Our target is a bacterial treble clef zinc finger domain-containing protein, possibly just one domain of it: MSTPIEEMQQLARERGGLCLSDLYINSKSKLWWQCAKGHQWQATPFSVKIRKSWCPVCANNVPHGIEKMQSLAKVKGGKCISREYINSKTTLRWQCKNGHRFQATADSVVQGSWCPKCK

And our starting binder is a 123-residue nanobody: EVQLVESGGGLVKPGGSLRLSCAASGFTVSLATLAWFRQAPGKEREFVSAIRRSGNTYYADSVKGRFTISRDNAKNSLYLQMNSLRAEDTAVYYCAAFIRLGSSSESPGLGVWGQGTLVTVSS

This is the structural model for those sequences.
């Protein structure tokens, strides 16, 4: 229970889910995860352990999926231009308050990423 | 075509037992993480049990000691033995599989779900 993959597996169990991967490479190499409701996604150990992220579908389901993305963009002064949302790994189109358009996954915007041109 | 088909649900009295089966086709169960989930009327779907490719098993706290997950690689099937059933175990039970499509940690995966089998625990 002390290997890195066993630590990730235990962390997932503490969140009510599973780490579906059997091999840990490093904190930046994505693993597969499953939540208590059975949603499955990829995320790095860094995102799950350090940034304390969990199931992106559950996070989006508390507010509606695409609507949550639009609300998140509004907090940053912008818009989510995409009309369809499949999961947190879907690349979406965004527009900042200065009109710059860029692509980013929902997960990266939730983690704090925004317009690369505004600074 | 990848499929999971559950069977073995039914009506059972409190304290009774049932064995759920899940037949897999289109993939080999020993290459997947397999799980049971359940959804009671008016509630969200919840994890029940899983068995990893290694054979390691996991249970939700609410079913530990009463339910046993197993797989039979020769029959390409997953099972859930449910003992000491309670009214709170009434739910539609779903078989699920996660199939790795490669050996690397970043390889894509495929999630597969059955259509469910109803278990009713009632006097």
């Amino acid at each position: 229970m002390s290997t890195p993959i066993e630590e990730m597996q235990q962390l997932a169990r503490e969140r009510g889910g599973l780490c579906l991967s059997d091999l840990y490479i490093n904190s930046k190499s994505k693993l597969w995860w499953q939540c208590a409701k059975g949603h499955q996604w990829q995320a790095t150990p860094f995102s799950v352990k350090i940034r304390k992220s969990w199931c992106p579908v559950c996070a989006n389901n508390v507010p509606h999926g695409i609507e949550k993305m639009q609300s998140l963009a509004k907090v940053k002064g912008g818009k989510c231009i995409s009309r369809e949302y499949i999961n947190s790994k879907t690349t979406l189109r965004w527009q900042c308050k200065n009109g710059h358009r860029f692509q980013a996954t929902a997960d990266s915007v939730v983690q704090g990423s925004w317009c690369p041109k505004c600074k | 075509e990848v499929q999971l088909v559950e069977s073995g649900g039914g009506l059972v009295k409190p304290g009774g037992s049932l064995r759920l089966s899940c037949a897999a086709s289109g993939f080999t169960v020993s290459l997947a993480t397999l799980a049971w989930f359940r959804q009671a009327p008016g509630k969200e779907r919840e994890f029940v049990s899983a068995i990893r490719r290694s054979g390691n098993t996991y249970y939700a706290d609410s079913v530990k000691g009463r339910f046993t997950i197993s797989r039979d690689n020769a029959k390409n099937s997953l099972y859930l033995q449910m003992n000491s059933l309670r009214a709170e175990d009434t739910a539609v039970y779903y078989c699920a599989a996660f199939i790795r499509l490669g050996s690397s940690s970043e390889s894509p995966g495929l999630g597969v779900w059955g259509q469910g089998t109803l278990v009713t625990v009632s006097s």

Let's look at the site, numbering each chain sequentially rather than by an antibody scheme. The binder's Phe98, in CDR3, rests against the target's Leu20, Trp32 and Gln40. The framework covers target residues Ala36 to Gly38, CDR2 reaches toward Arg13, Leu18 and Asp22, and more of CDR3 runs past Lys30 and Gln42. Keep in mind that every structure and every verdict on binding here is computed, not measured.

## Step 1: F98Y, S105M, E106D

With F98Y, S105M and E106D in place, the binder is predicted to hold the target far more loosely than the start does. No reliable pose emerges, so we can't tell what becomes of Phe98's packing, or of the hydrogen bonds from Ser105 and Glu106 to the target's Lys30 backbone. We keep the start.

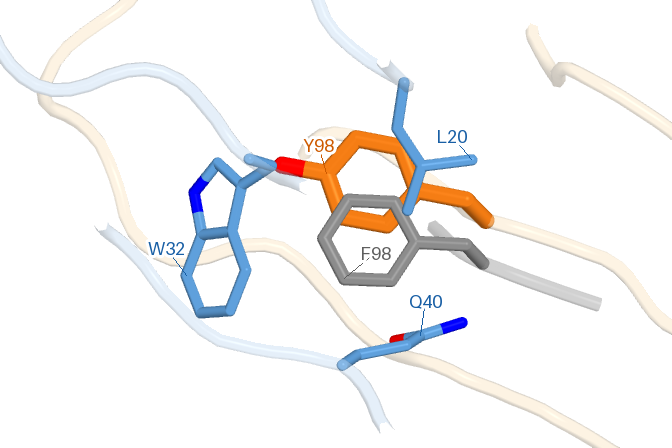
F98Y, with the old side chain in gray, the new in orange, and target Leu20, Trp32 and Gln40 in blue. Here and below, any dashes link polar atoms that lie close in one sampled model; some don't hold up in repeat predictions, and the text doesn't count them.

## Step 2: E106I

Now take E106I alone, which is predicted to fall far short of the start. Glutamate lay against target Lys30 and hydrogen-bonded to its backbone, while isoleucine yields no trustworthy pose. A branched, greasy side chain may suit this polar edge poorly, and we leave it behind.

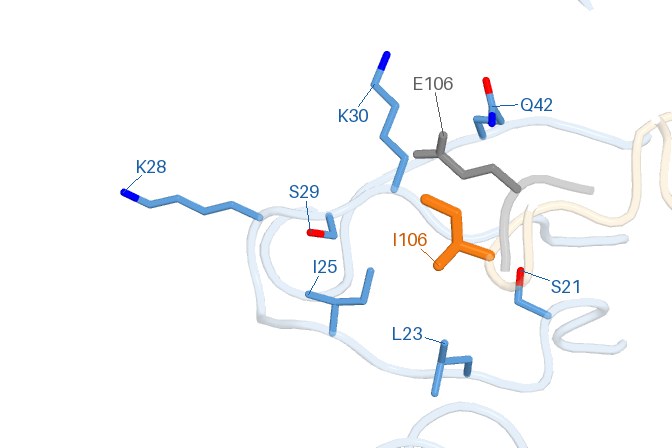
E106I near target Ser29, Lys30 and Gln42.

## Step 3: A35S

A35S likely makes a tighter binder, by prediction. Alanine, in CDR1, had no lasting contact, whereas serine brushes target Leu18 and Gln34, and CDR3 gains packing on target Ile25 and Ser29. A small hydroxyl plausibly suits the neighboring glutamine amide. This becomes the best design so far.

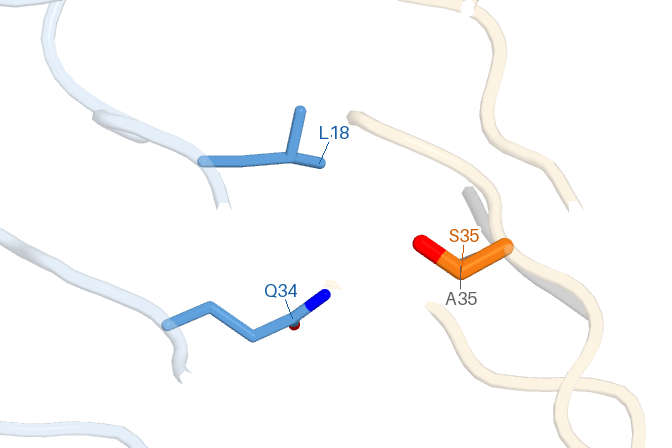
A35S beside target Leu18 and Gln34.

## Step 4: E106Q

For E106Q, computed affinity is similar to that of the best design so far. Glutamine only grazes target Ser29, Lys30 and Gln42, where glutamate packed and hydrogen-bonded. So the negative charge seems dispensable, though we keep Glu106.

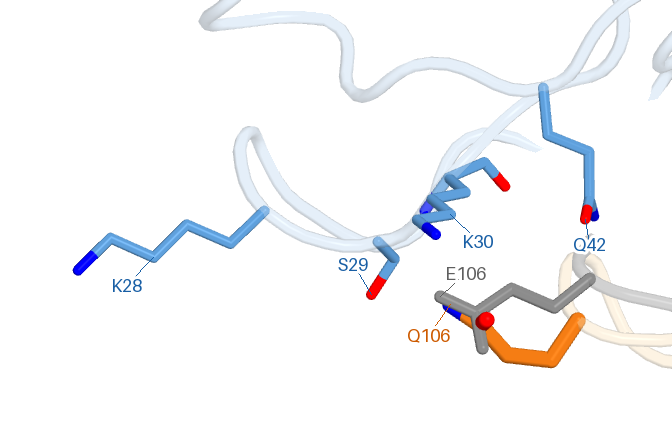
E106Q with target Lys28, Ser29, Lys30 and Gln42.

## Step 5: T33V, S105G, S107K

Checked computationally, T33V, S105G and S107K together look like a wash. Val33 sits on target Leu20 as threonine did, and Lys107 keeps the main-chain hydrogen bond to target Trp32. Gly105 gives up packing on target Ile25, and Glu106 loses its bond to target Lys30. Gains and losses could be cancelling, and we carry nothing forward.

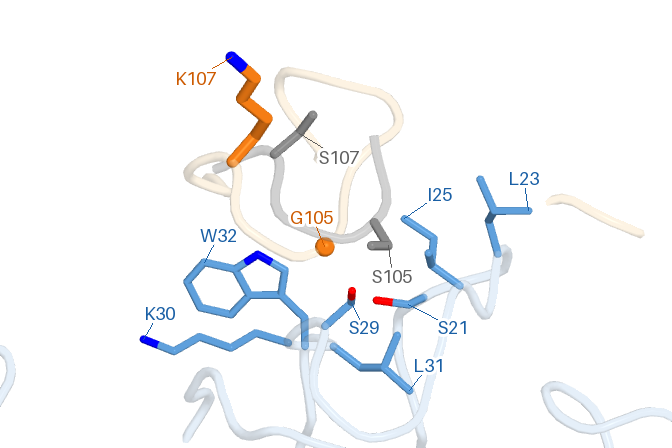
S105G and S107K near target Ile25, Lys30 and Trp32.

## Step 6: R100K, E106Y, S107I

With R100K, E106Y and S107I, the modelled grip is weaker than in the best design so far. Lys100 drops arginine's salt bridge to target Asp22, Tyr106 exchanges glutamate's contacts for a hydrogen bond to target Ser29, and Ile107 loses the backbone bond to target Trp32. Any of these could matter, and we discard the set.

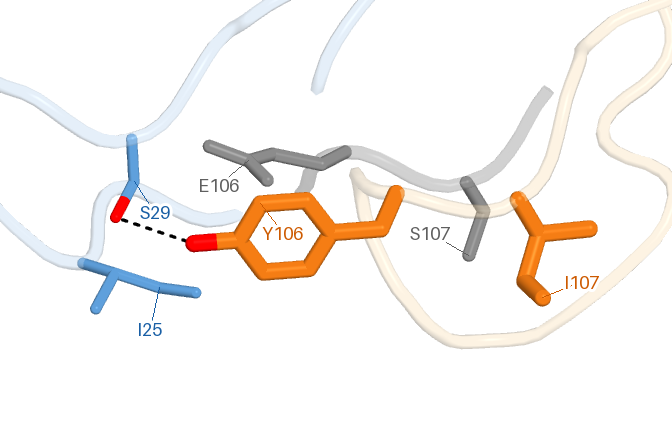
E106Y and S107I near target Ile25 and Ser29, with the old binder overlaid on the new pose.

## Step 7: E106S

Put in E106S, and the binder is expected to bind as before. Serine loses the contacts with target Ser29 and Lys30 but keeps the backbone hydrogen bond to target Gln42. Apparently a small polar residue is enough here. Glu106 stays.

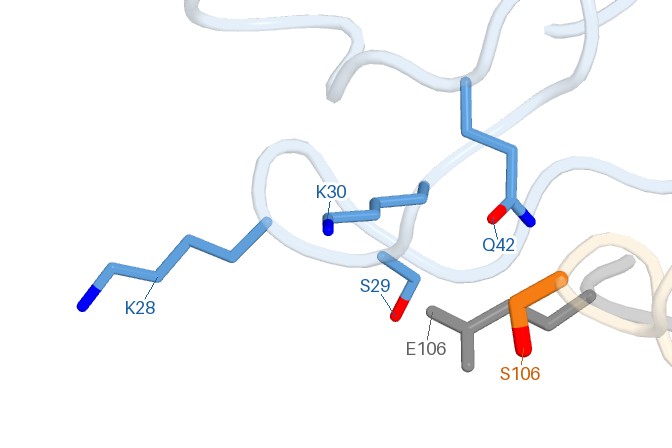
E106S with target Lys28, Ser29, Lys30 and Gln42.

## Step 8: R52L

Next comes R52L, in CDR2, which is predicted to outperform the best design so far. Arginine packed against target Gln9, bonded to the Cys19 and Ser21 backbones and formed a salt bridge with Asp22. Leucine merely skims target Gln9 and Leu18, so the contacts don't explain the gain. Perhaps arginine's bonds fail to repay the cost of shedding its water. We keep Leu52.

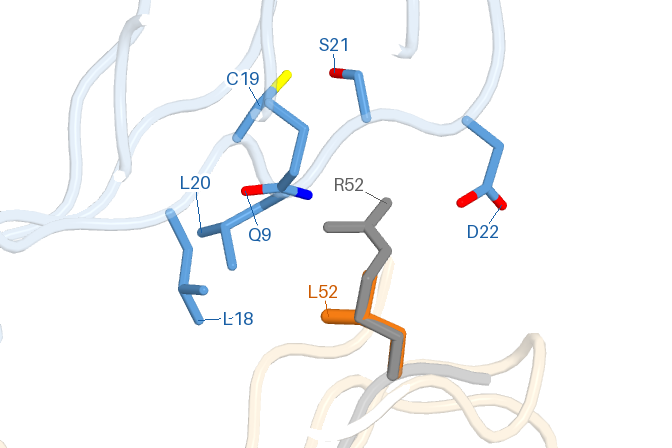
R52L among target Gln9, Leu18, Cys19, Ser21 and Asp22.

## Step 9: F98Y

F98Y alone makes, by prediction, a far looser binder. Tyrosine meets the same target residues as phenylalanine, Leu20, Trp32 and Gln40, so no lost contact accounts for it. The added hydroxyl may be crowded, or buried without a partner. Phe98 stays.

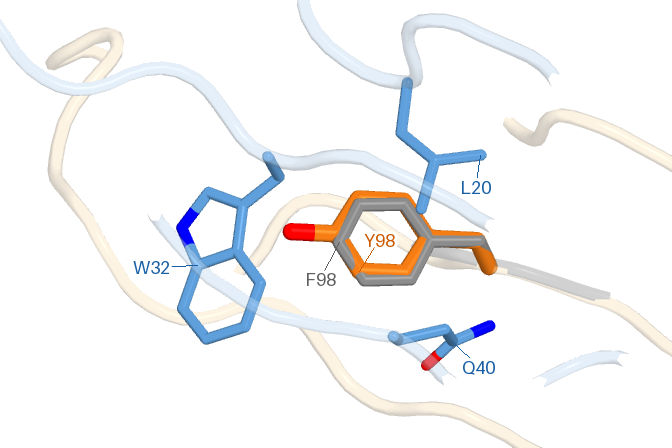
F98Y against target Leu20, Trp32 and Gln40, with the old binder overlaid on the new pose.

## Step 10: R53K, Y58N, E106I

For R53K, Y58N and E106I, computed affinity is lower. Lys53 preserves the salt bridge to target Asp22. Asn58 still meets target Arg13 and Leu18, adding a hydrogen bond to the arginine, but loses tyrosine's reach to Gln9. Ile106 loses the backbone bond to target Gln42. Step 2 makes isoleucine a suspect, but we can't separate the three, and we keep none.

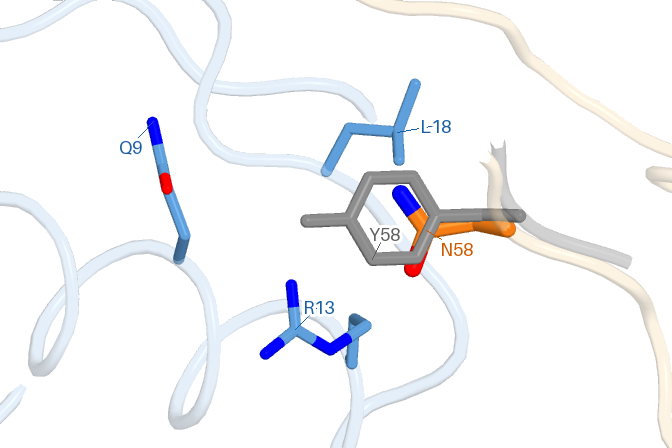
Y58N beside target Gln9, Arg13 and Leu18.

## Step 11: T33V

Modelled on its own, T33V looks like an upgrade. Both side chains lean on target Leu20, but valine replaces a hydroxyl with a methyl, probably a better match for leucine. The binder's Phe47 also picks up packing on target Leu18. In step 5, the companion mutations or the different background may have hidden this benefit. We keep Val33.

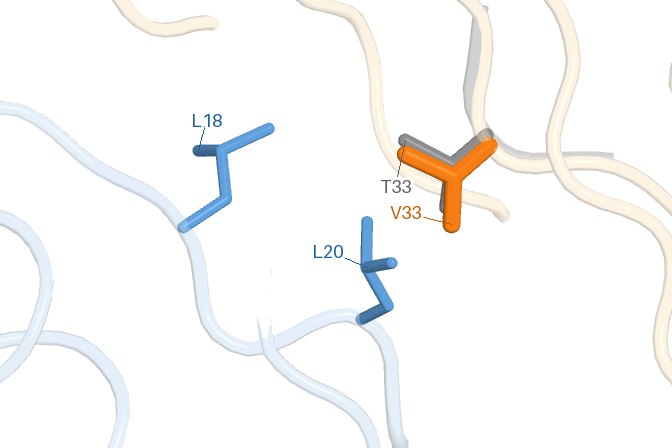
T33V beside target Leu18 and Leu20.

## Step 12: S35A, E106L, G111D

With S35A, E106L and G111D, predicted binding is far weaker, and there is no dependable pose. Alanine can't make the hydrogen bond that Ser35 now forms with target Gln34, leucine brings a greasy group toward target Lys30, and aspartate adds charge where glycine grazed target Gln40. Each is a possible cause, and we drop them all.

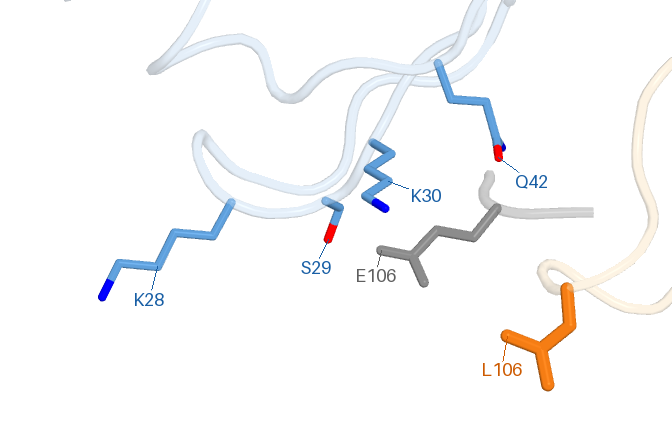
E106L near target Lys28, Ser29, Lys30 and Gln42, with the variant overlaid on the earlier design's pose.

## Step 13: L52R

Once L52R is made, the binder is predicted to bind more loosely. Arginine recovers its bonds to target Cys19, Ser21 and Asp22, while the binder's Tyr58 comes off target Gln9. This agrees with step 8: extra polar bonds need not improve an interface. Leu52 stays.

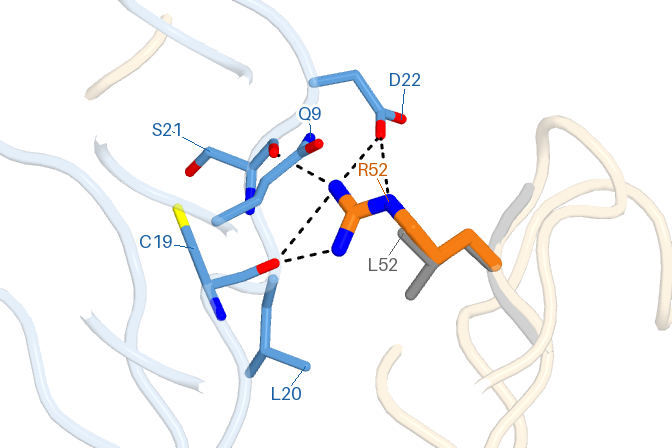
L52R with target Gln9, Cys19, Ser21 and Asp22, the old binder overlaid on the new pose.

## Step 14: V33L

The binder carrying V33L is predicted to underperform the best design so far. Leucine still rests on target Leu20, and the binder's Arg53 and Arg100 gain polar contacts, but Ser35 loses its hydrogen bond to target Gln34. The longer side chain may disturb the fit next door, so we keep valine.

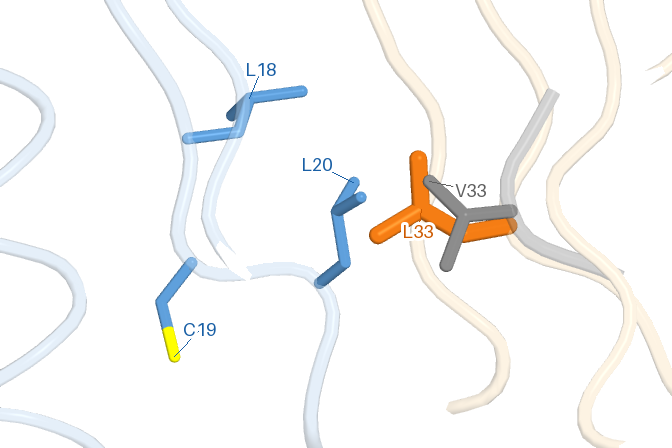
V33L beside target Leu18, Cys19 and Leu20.

## Step 15: L52I, R100K, G111R

L52I, R100K and G111R together are expected to make a tighter binder. Ile52, like leucine, hardly meets the target, and Lys100 loses arginine's faint contact with target Ser21 and Trp32. Where glycine only brushed target Gln40, Arg111 hydrogen-bonds to target Gln34 and Gln40 and packs against Gln40 and the target's own Gln111. Arginine's reach and hydrogen-bond donors suit these amides, though no variant isolates its contribution. We carry all three forward.

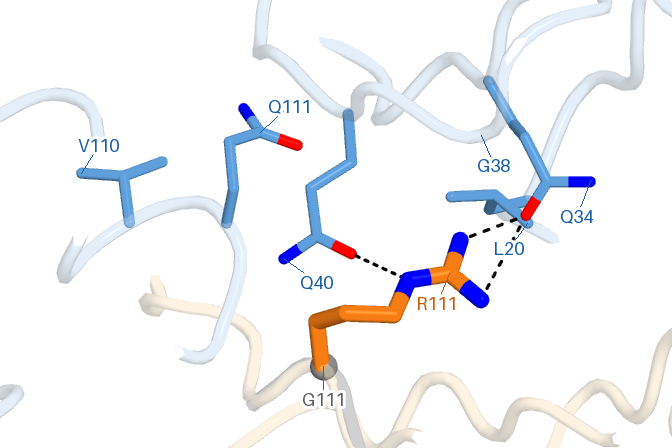
G111R among target Gln34, Gln40 and Gln111, with the old binder overlaid on the new pose.

## Step 16: S105L, G109Y, R111D

For S105L, G109Y and R111D, computed affinity is far lower, and the pose shifts. Leu105 trades its backbone bond with target Gln42 for packing on Leu23 and Ile25. Tyr109 presses on target Leu20 and Trp32, and Asp111 leaves the glutamines for target Lys68, Tyr85 and Ser88. Meanwhile Phe98 loses target Trp32, and Ser35 and Phe37 lose target Gln34. The new contacts seemingly can't replace the old ones, and we set this variant aside.

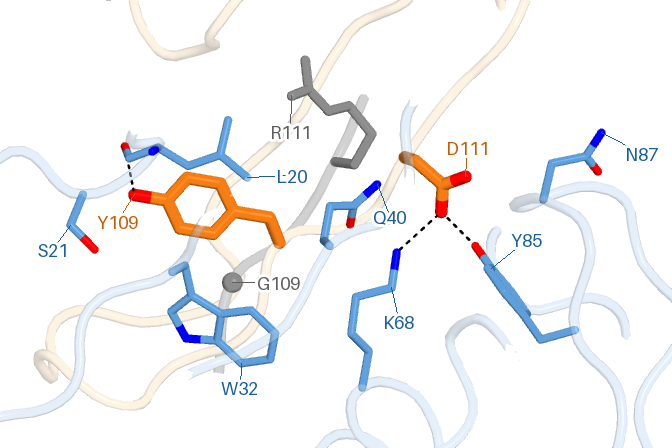
R111D and G109Y with target Leu20, Trp32, Gln40, Lys68 and Tyr85.

## Step 17: S35H

In the calculation, S35H looks like a large downgrade. Histidine keeps the hydrogen bond to target Gln34, but the binder's Trp113 lifts off target Gly38. That hardly explains so big a drop, although the ring may be too bulky for serine's space. Ser35 stays.

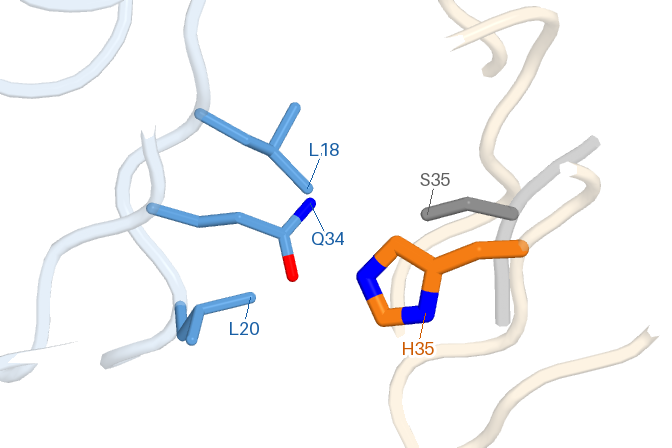
S35H beside target Leu18, Leu20 and Gln34.

## Step 18: S35Y, F98I, L101I

With S35Y, F98I and L101I, modelled binding is far weaker than in the best design so far, with no credible pose. We have enlarged the residue facing target Gln34, removed the aromatic ring on target Trp32 and reshaped the side chain on target Val75. Crowding at 35 would fit step 17, but the blame can't be divided, and we keep none.

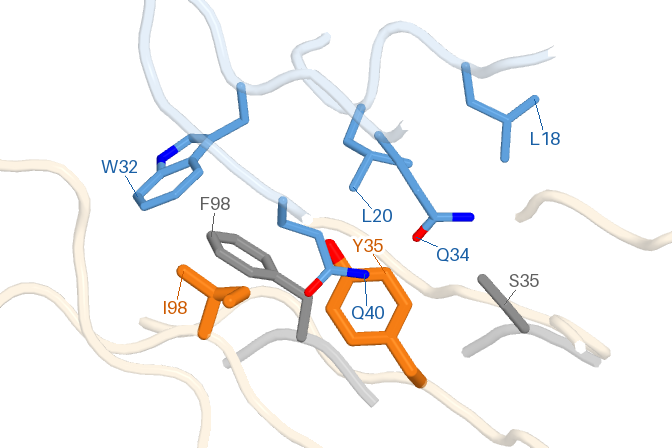
F98I and S35Y with target Leu18, Leu20, Trp32, Gln34 and Gln40.

## What this target wants

The best design overall comes from step 15. It carries T33V, A35S, R52I, R100K and G111R, and is predicted to bind far better than the start.

Here is its sequence: EVQLVESGGGLVKPGGSLRLSCAASGFTVSLAVLSWFRQAPGKEREFVSAIIRSGNTYYADSVKGRFTISRDNAKNSLYLQMNSLRAEDTAVYYCAAFIKLGSSSESPGLRVWGQGTLVTVSS

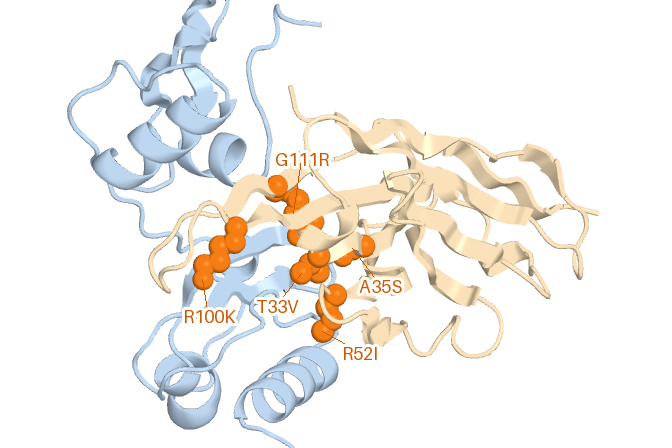
The final complex, with the target pale blue, the binder pale orange, and side chains that differ from the start as orange spheres.

So what do the predictions favor? At the center, they favor a close fit: phenylalanine at binder position 98 against target Leu20, Trp32 and Gln40, valine at 33 on Leu20, and a small serine at 35 bonding to Gln34. Around that, they favor an aliphatic residue over arginine at 52 and, less certainly, arginine at 111 among the target's glutamines. Position 106 accepts glutamate, glutamine or serine.

The modelled interface also rests on the binder's Arg53 pairing with target Asp22, on Tyr58 covering target Arg13 and Leu18, and on framework residues Phe37, Glu44, Arg45, Phe47 and Trp113 around the target's Ala36 to Gly38, though no step changes any of these alone.

The predictions argue against tyrosine at 98, leucine at 33, bulky rings at 35 and isoleucine at 106. They may also disfavor other large hydrophobic residues at 106 and aspartate at 111, but we have seen those only alongside other mutations.